# Reading an antibody interface with rabbit cystatin C

The starting design is an antibody Fv modelled against cystatin C, a cysteine protease inhibitor, from the rabbit (Oryctolagus cuniculus). Nothing here has been measured: the structures and all effects on binding are computed predictions.

Target sequence: ARTRQSPRLLGGLEDVDAQEKDVQRALGFAESEYNKGSNDRYHSRALQVVRARRQIVSGVKYYLDVLIGRTTCTKTQTNLANCPFHDQPDLQRKMLCSFEIYSVPWLNKISLLKSDCQNA

Starting design: VH: EVQLVQSGAEVKKPGASVKVSCKASGYTLLSHAMHWVRQAPGQGLEWIGGIVILIDEAKYRRKFQGRVTMTADTSTSTVYMELSSLRSEDTAVYYCTRGYLTSSTMYFDYWGQGTLVTVSS VL: DVQVTQSPSSLSASVGDRVTITCRSSQSVSFSNYKNALSWYLHKPGKAPQLLIYGASTRASGVPDRFSGSGSGTDFTLTISSLQPEDFATYYCLQISGTSTTFGQGTKVEIK

Backbone model:
């Protein structure tokens, strides 16, 4: 792993631990946006965060590469966070998605800048 | 060497407006927010608001909402704060300060020299 | 909304004294990783404020070791272990939460 340049050099893109609270919040937002745009009646959620990167540029920009899996729950159900994944061949669906998310914590603002998903 | 250089002192009458400038150098203006803080005579520091220049979006303290506007001109690396409907209690030294943001905190790392605005009848 | 109160409002001290200033907020509102977004500033008349401590406990570059910060949640402390002549000033904490950015009212440290 290369040593990160100082944050003061601006625009430095760094790999981060997906378990950090801010990354998890960005991931939750990405999941919500994915489900809003999906025509699937089943809810989907992250199976695995493949890579998380972060960049400080007036706010926080996240680049999340995520394996999204279809769950057994429909989008109309409550308590979707822990729904089991479909693992039967004809119901199973996995998507490899790249999300770009911009957050300004002190404005309490978060937006999806880009989403690109492909069958996994 | 980050520097924030503010416009000169102003004397205004009640009801007027003032527009204070803050010229930034030594860093990329779009990479940070700019905040404004004032100190009235005998009073403490008071946050007025801040602007995220990259997305042209500002947040103001509730008591200033409707009277303050923050803008930026990236071509001149200058941020402005305009305060309208001035009253005598708006007499203060006004500071611009750069917001330094990390993933877990924010703080004000560089400050302008201050601009005295005097509102007198 | 969030109120930030410093204690004491003023104090008199001599060179060499240990000085402790507290900063208490009415609520600790976590947003993202922002749970210790508290910073301390030194302010002298006629000069711009100067950053001392950020993230509750991290000294800014160039700030002497005699300054230290501690605390979490709603209660924070700035300590000056051995006061120097240049430390007579007014000190402010700044708390940032997801919805509010608020200075404490200040603590004036005067020569005894």
């Amino acid at each position: 792993a290369r040593t990160r340049q100082s944050p003061r050099l601006l625009g430095g893109l760094e790999d981060v631990d997906a378990q950090e609270k801010d990354v998890q919040r960005a991931l939750g937002f990405a999941e919500s946006e994915y489900n809003k745009g999906s025509n699937d009646r089943y809810h989907s959620r992250a199976l695995q965060v493949v890579r998380a990167r972060r960049q400080i540029v007036s706010g926080v920009k996240y680049y999340l590469d995520v394996l999204i899996g279809r769950t057994t729950c429909t989008k109309t159900q409550t308590n979707l966070a822990n729904c089991p994944f479909h693992d039967q061949p004809d119901l199973q669906r996995k998507m490899l998605c790249s999300f770009e998310i911009y957050s300004v914590p002190w404005l309490n603002k978060i937006s999806l800048l880009k989403s690109d998903c492909q069958n996994a | 060497e980050v520097q924030l250089v503010q416009s000169g002192a102003e004397v205004k009458k009640p009801g007027a407006s003032v527009k204070v400038s803050c010229k930034a150098s030594g860093y990329t203006l779009l990479s940070h927010a700019m905040h404004w803080v004032r100190q009235a005579p005998g009073q403490g520091l008071e946050w007025i608001g801040g602007i995220v220049i990259l997305i042209d979006e500002a947040k103001y303290r509730r008591k200033f909402q409707g009277r303050v506007t923050m803008t930026a001109d990236t071509s001149t690396s200058t941020v402005y704060m305009e305060l309208s409907s001035l009253r005598s209690e708006d007499t203060a030294v006004y500071y611009c300060t750069r917001g330094y943001l990390t993933s877990s905190t924010m703080y004000f790392d560089y400050w302008g020299q201050g601009t005295l605005v005097t509102v007198s009848s | 909304d969030v109120q930030v109160t410093q204690s004491p409002s003023s104090l008199s001290a001599s060179v060499g004294d240990r000085v402790t200033i507290t900063c208490r907020s009415s609520q600790s509102v976590s947003f993202s990783n922002y749970k210790n977004a508290l910073s301390w500033y030194l302010h002298k008349p006629g000069k711009a404020p100067q950053l001392l401590i950020y993230g509750a406990s991290t000294r800014a570059s160039g700030v002497p070791d005699r300054f230290s910060g501690s605390g979490s949640g709603t209660d924070f402390t700035l300590t000056i272990s051995s006061l120097q002549p240049e430390d007579f000033a007014t000190y402010y904490c700044l708390q940032i939460s997801g919805t509010s950015t608020t200075f404490g009212q200040g603590t004036k440290v005067e020569i005894k």

Residues are numbered sequentially along each chain, without an antibody numbering scheme.

The heavy chain spans two neighbouring parts of the target. At the loop around target Ser58, heavy Leu30, Ser31 and His32 form backbone hydrogen bonds. At target Trp106, heavy Ala33, His35, Val52 and Met106 gather around the large aromatic residue. Nearby, heavy Glu57 forms a salt bridge with target Lys109. The light chain contributes through CDR-L1, which lies against target Asp22, Pro105 and Asn108. This design is our first lead.

## 1. Light F31M and N33Y

Together, light F31M and N33Y in CDR-L1 leave predicted affinity about the same. Met31 keeps the phenylalanine's contact with target Pro105 and exchanges Asn108 for Trp106. Tyr33 gives up the asparagine's hydrogen bonds to target Asp22, but rests against Asp22 and Pro105 and hydrogen-bonds to target Ser103. Gains and losses appear to cancel, and the starting design remains the current lead.

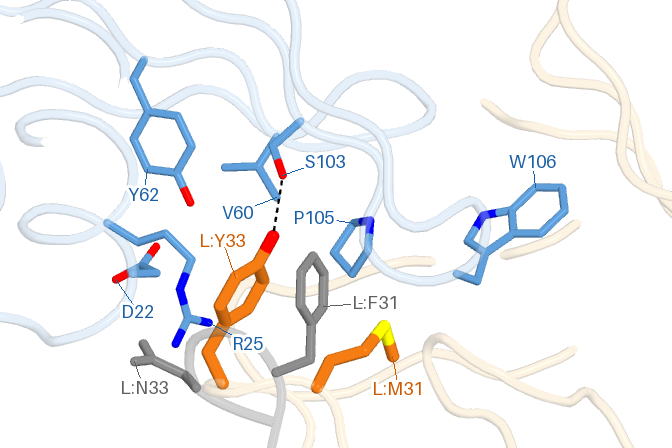
Light N33Y and F31M near target Asp22, Ser103, Pro105 and Trp106, with old side chains in gray, new ones in orange and target residues in blue. Dashes in these pictures mark polar contacts in a single prediction; the text follows the consensus of the predictions, so the two can differ.

## 2. Heavy V52N

Heavy V52N, in CDR-H2, is predicted to improve binding. Valine lies against target Trp106 and Leu107, whereas asparagine hydrogen-bonds to target Tyr102. Heavy Leu101 also gains contact with target Pro105. A small amide plausibly suits this spot because tyrosine offers a polar partner within an otherwise hydrophobic patch. This candidate becomes the current lead.

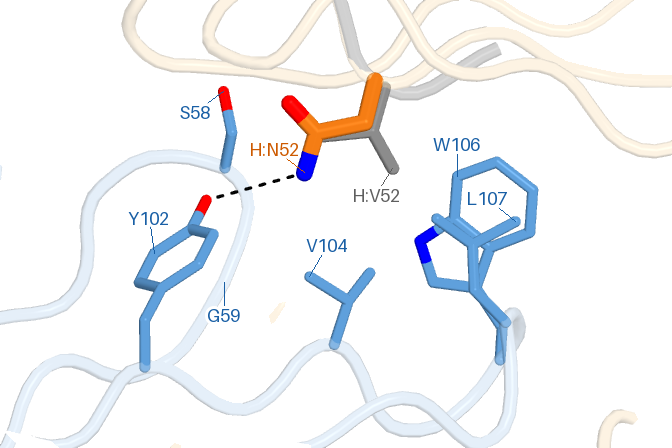
Heavy V52N with target Tyr102, Trp106 and Leu107.

## 3. Heavy G50Y

With heavy G50Y in CDR-H2, predicted affinity decreases sharply. Gly50 only grazes target Trp106, and the tyrosine variant cannot be placed reliably on the target. There may be no room for a ring where glycine has only a hydrogen. Glycine stays.

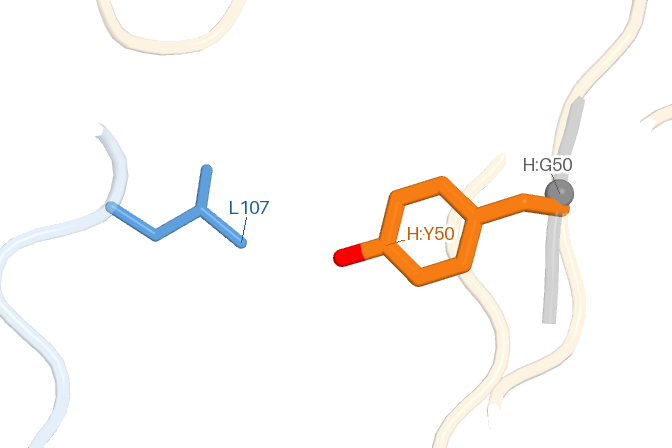
Heavy G50Y with target Leu107, the previous binder superimposed on the new pose.

## 4. Heavy T102M

The candidate carrying heavy T102M in CDR-H3 is expected to be a far weaker binder. Thr102 makes only marginal contact with target Ile56, yet methionine leaves the binding mode uncertain. The contacts do not explain so large a loss; perhaps threonine helps shape the loop. The current lead is kept.

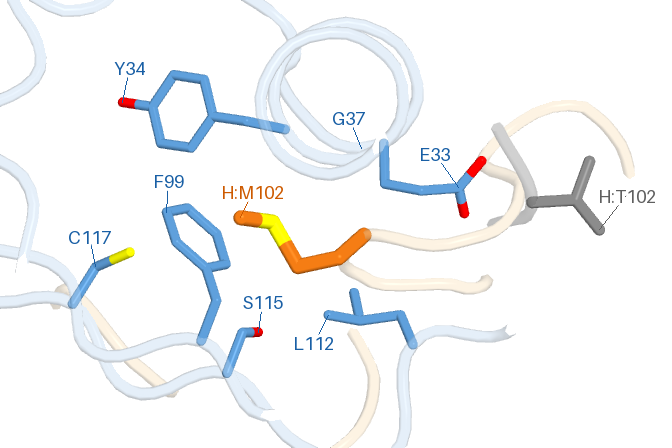
Heavy T102M with target Tyr34, Phe99 and Leu112, the previous binder overlaid on the new pose.

## 5. Heavy N52V and E57I

The modelled interface deteriorates severely with heavy N52V and E57I in CDR-H2. The pair removes both the amide that bonds to target Tyr102 and the glutamate that lies against target Leu107 and pairs with Lys109. No dependable arrangement emerges. Since the starting design accommodates Val52, suspicion falls mainly on the loss of Glu57. Neither substitution is retained.

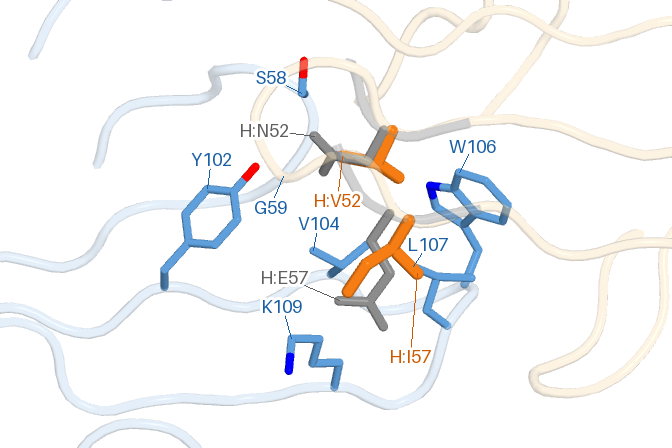
Heavy N52V and E57I with target Tyr102, Leu107 and Lys109.

## 6. Heavy T102V, S103V and M106Y

Combining heavy T102V, S103V and M106Y in CDR-H3 is predicted to diminish binding greatly. In the current lead, Thr102 brushes target Ile56, Ser103 meets target Arg54, and Met106 rests on target Trp106. The candidate loses two small hydroxyl side chains and swaps a flexible one for a rigid ring. Its placement is too uncertain to interpret, and no single substitution can be blamed. All are dropped.

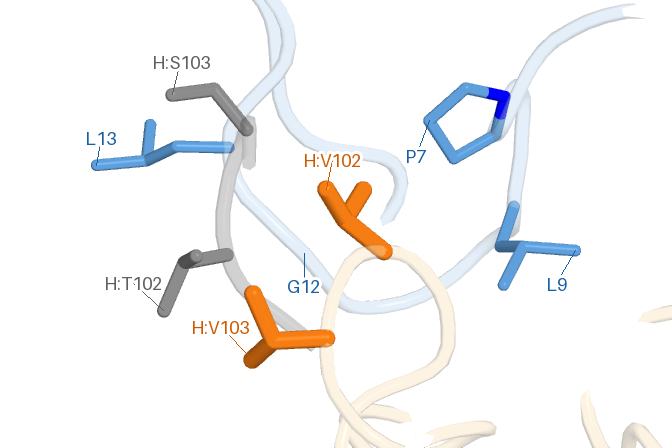
Heavy T102V and S103V with target Pro7, Leu9 and Leu13, the previous binder superimposed on the new pose.

## 7. Heavy E57Y

Heavy E57Y alone is predicted to impair binding severely. Tyrosine could in principle cover target Leu107, but it cannot reproduce the salt bridge to Lys109, and no credible complex results. Read alongside candidate 5, this suggests that negative charge matters at this CDR-H2 position. Glu57 stays.

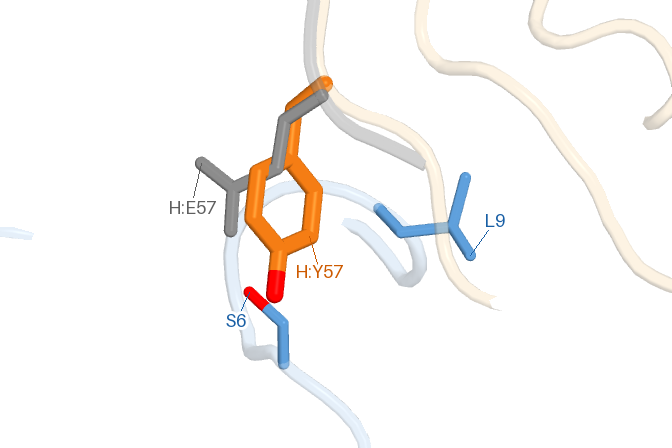
Heavy E57Y with target Ser6 and Leu9, the previous binder overlaid on the new pose.

## 8. Heavy H32V, light S32Q and A37S

Predicted affinity increases slightly with heavy H32V in CDR-H1 and light S32Q and A37S in CDR-L1. Heavy Val32 preserves the hydrogen bond to target Ser58, which uses the binder's backbone. Light Ser32 already hydrogen-bonds to target Arg25; the longer glutamine keeps that bond, lies along the arginine and also bonds to target Asn108. Light position 37 has no consistent target contact before or after.

Glutamine's reach is an attractive explanation, although its effect is not isolated. All three substitutions enter the current lead.

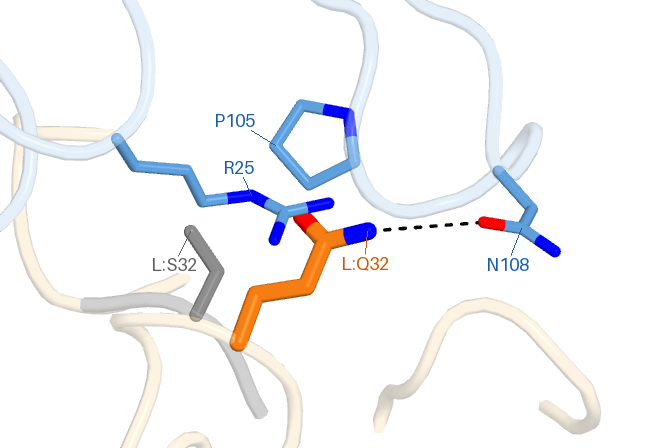
Light S32Q with target Arg25, Pro105 and Asn108.

## 9. Heavy S31M and S103E, light G98S

With heavy S31M and S103E plus light G98S, the modelled interface probably deteriorates. Met31 in CDR-H1 adds contact with target Val57, and Ser98 in CDR-L3 settles against target Asn108. Glu103 turns serine's simple contact with target Arg54 into salt bridges with Arg8 and Arg54, but approaches the negative target Glu20.

The binder also shifts, parting heavy Ala33 from target Trp106 and heavy Leu101 from target Ile56 and Ser58. These costs may outweigh the new charge pairs. The current lead stands.

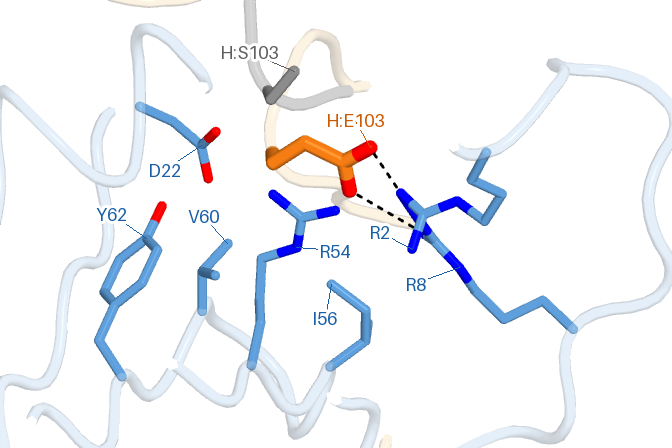
Heavy S103E with target Arg8, Asp22 and Arg54.

## 10. Heavy L101A and S103E

Heavy L101A and S103E in CDR-H3 make little difference to predicted binding. Leu101 spreads across target Ile56, Ser58, Gly59 and Pro105, while alanine scarcely reaches the surface. Glu103 again pairs with target Arg8 and Arg54, and again has an acidic neighbour, now Asp22. New contacts, including a hydrogen bond from heavy Asn52 to the target Ser58 backbone, may offset the lost packing. Neither substitution is carried forward.

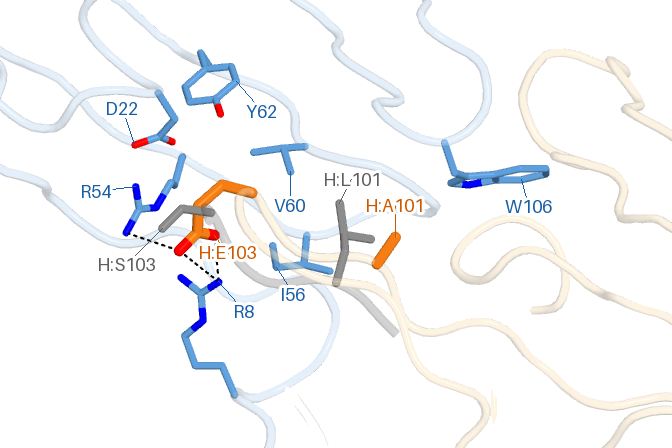
Heavy S103E and L101A with target Arg8, Asp22, Arg54 and Ile56.

## 11. Heavy S103Y and M106H

Heavy S103Y and M106H in CDR-H3 give what is expected to be a weaker binder, though with some doubt. Tyr103 keeps contact with target Arg54 and adds Asp22. His106 still meets target Trp106 but loses methionine's contact with Pro105. Elsewhere, heavy Leu54 separates from target Tyr102, and light Phe31 from target Asn108, suggesting that the rings disturb the wider fit. The current lead is unchanged.

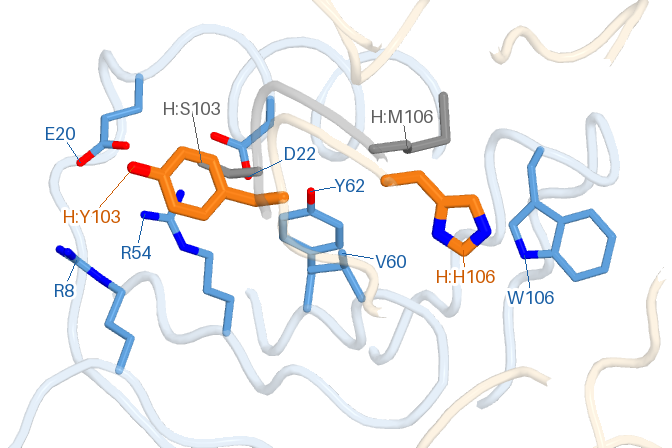
Heavy S103Y and M106H with target Asp22, Arg54 and Trp106.

## 12. Heavy S31M and light G98S

Predicted affinity holds roughly steady with heavy S31M and light G98S. Met31 retains serine's contact with target Leu10 and its backbone bond to Ser58, adding Gly11 and Val57. Light Ser98 meets target Asn108, which glycine only skims. However, heavy Leu101 and Met106 both lose target Pro105, and the pair is not adopted.

Candidate 9 differs only by heavy S103E, so glutamate seems to be the liability in that combination, despite its salt bridges.

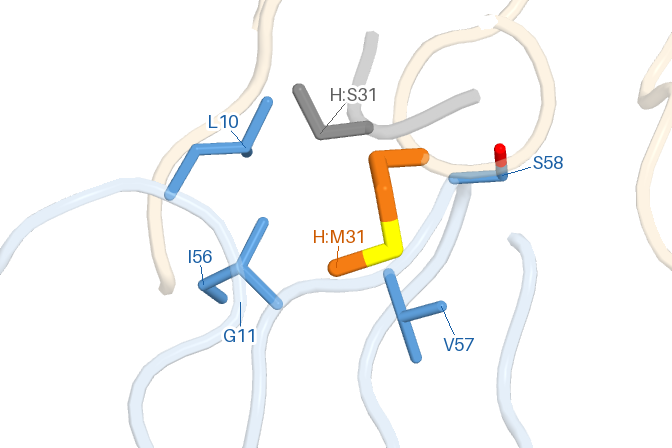
Heavy S31M with target Leu10, Gly11, Val57 and Ser58.

## 13. Heavy S31M and G99L

Pairing heavy S31M with heavy G99L is predicted to boost binding. Met31 trades target Leu10 for Val57 and adds backbone hydrogen bonding to Ser58, while heavy Val32 picks up Leu10. In CDR-H3, Gly99 has no lasting target contact, but leucine reaches target Trp106.

Filling space beside the tryptophan with a hydrophobic side chain is a plausible source of the gain, since the earlier combinations containing S31M bring none. Still, G99L is never tested alone. Both substitutions join the current lead.

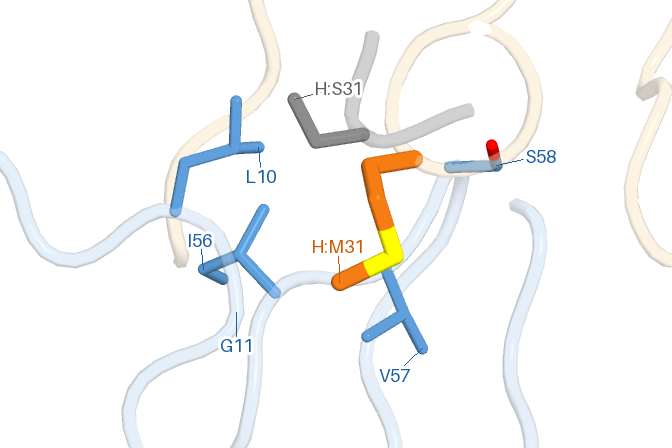
Heavy S31M with target Leu10, Val57 and Ser58.

## 14. Light N33R, I96K and G98Y

Predicted affinity decreases steeply with light N33R in CDR-L1 and light I96K and G98Y in CDR-L3. In the current lead, Asn33 lies against target Lys21 and Asp22, while Ile96 and Gly98 sit at the fringe of target Trp106. The candidate has no trustworthy bound structure. Positive charge near Lys21, a lysine beside the tryptophan and crowding by tyrosine are all possible causes. None of the three is kept.

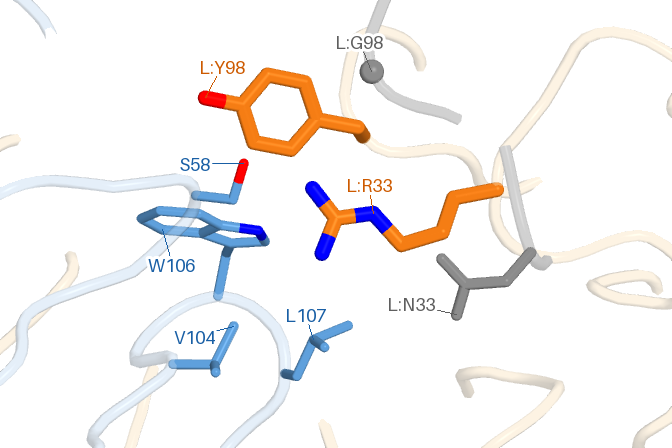
Light N33R and G98Y with target Val104, Trp106 and Leu107, the previous binder superimposed on the new pose.

## The resulting design and what the target favors

Candidate 13 is the best overall and is expected to be a far stronger binder than the starting design. It carries heavy S31M, H32V, V52N and G99L with light S32Q and A37S, and its interface is modelled with confidence.

Final design: VH: EVQLVQSGAEVKKPGASVKVSCKASGYTLLMVAMHWVRQAPGQGLEWIGGINILIDEAKYRRKFQGRVTMTADTSTSTVYMELSSLRSEDTAVYYCTRLYLTSSTMYFDYWGQGTLVTVSS VL: DVQVTQSPSSLSASVGDRVTITCRSSQSVSFQNYKNSLSWYLHKPGKAPQLLIYGASTRASGVPDRFSGSGSGTDFTLTISSLQPEDFATYYCLQISGTSTTFGQGTKVEIK

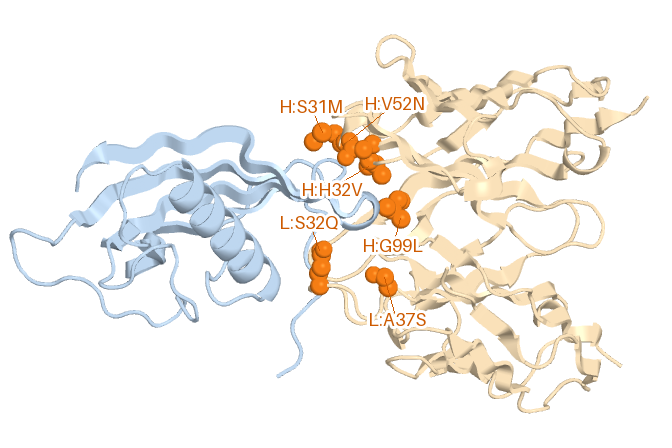
The whole final complex, with the target in pale blue, the binder in pale orange and side chains that differ from the start as orange spheres.

The predictions favor a largely hydrophobic enclosure for target Pro105 and Trp106, supplied by heavy Ala33, His35, Leu99, Leu101 and Met106 and light Phe31 and Tyr34. At target Ser58, they favor backbone hydrogen bonds from heavy positions 30 to 32, whose side chains can be nonpolar and cover target Leu10 and Val57.

Around this core, the preferred designs match polar partners: a small amide at heavy 52 for target Tyr102, an acid at heavy 57 for target Lys109 and, more tentatively, a longer amide at light 32 for target Arg25 and Asn108.

The predictions argue against a bulky ring at heavy Gly50, methionine at heavy Thr102 and uncharged, hydrophobic replacements for heavy Glu57. On the evidence of combined substitutions, they also favor keeping heavy Ser103 small and heavy Met106 flexible, and avoiding the joint addition of positive charge and bulk at light 33, 96 and 98.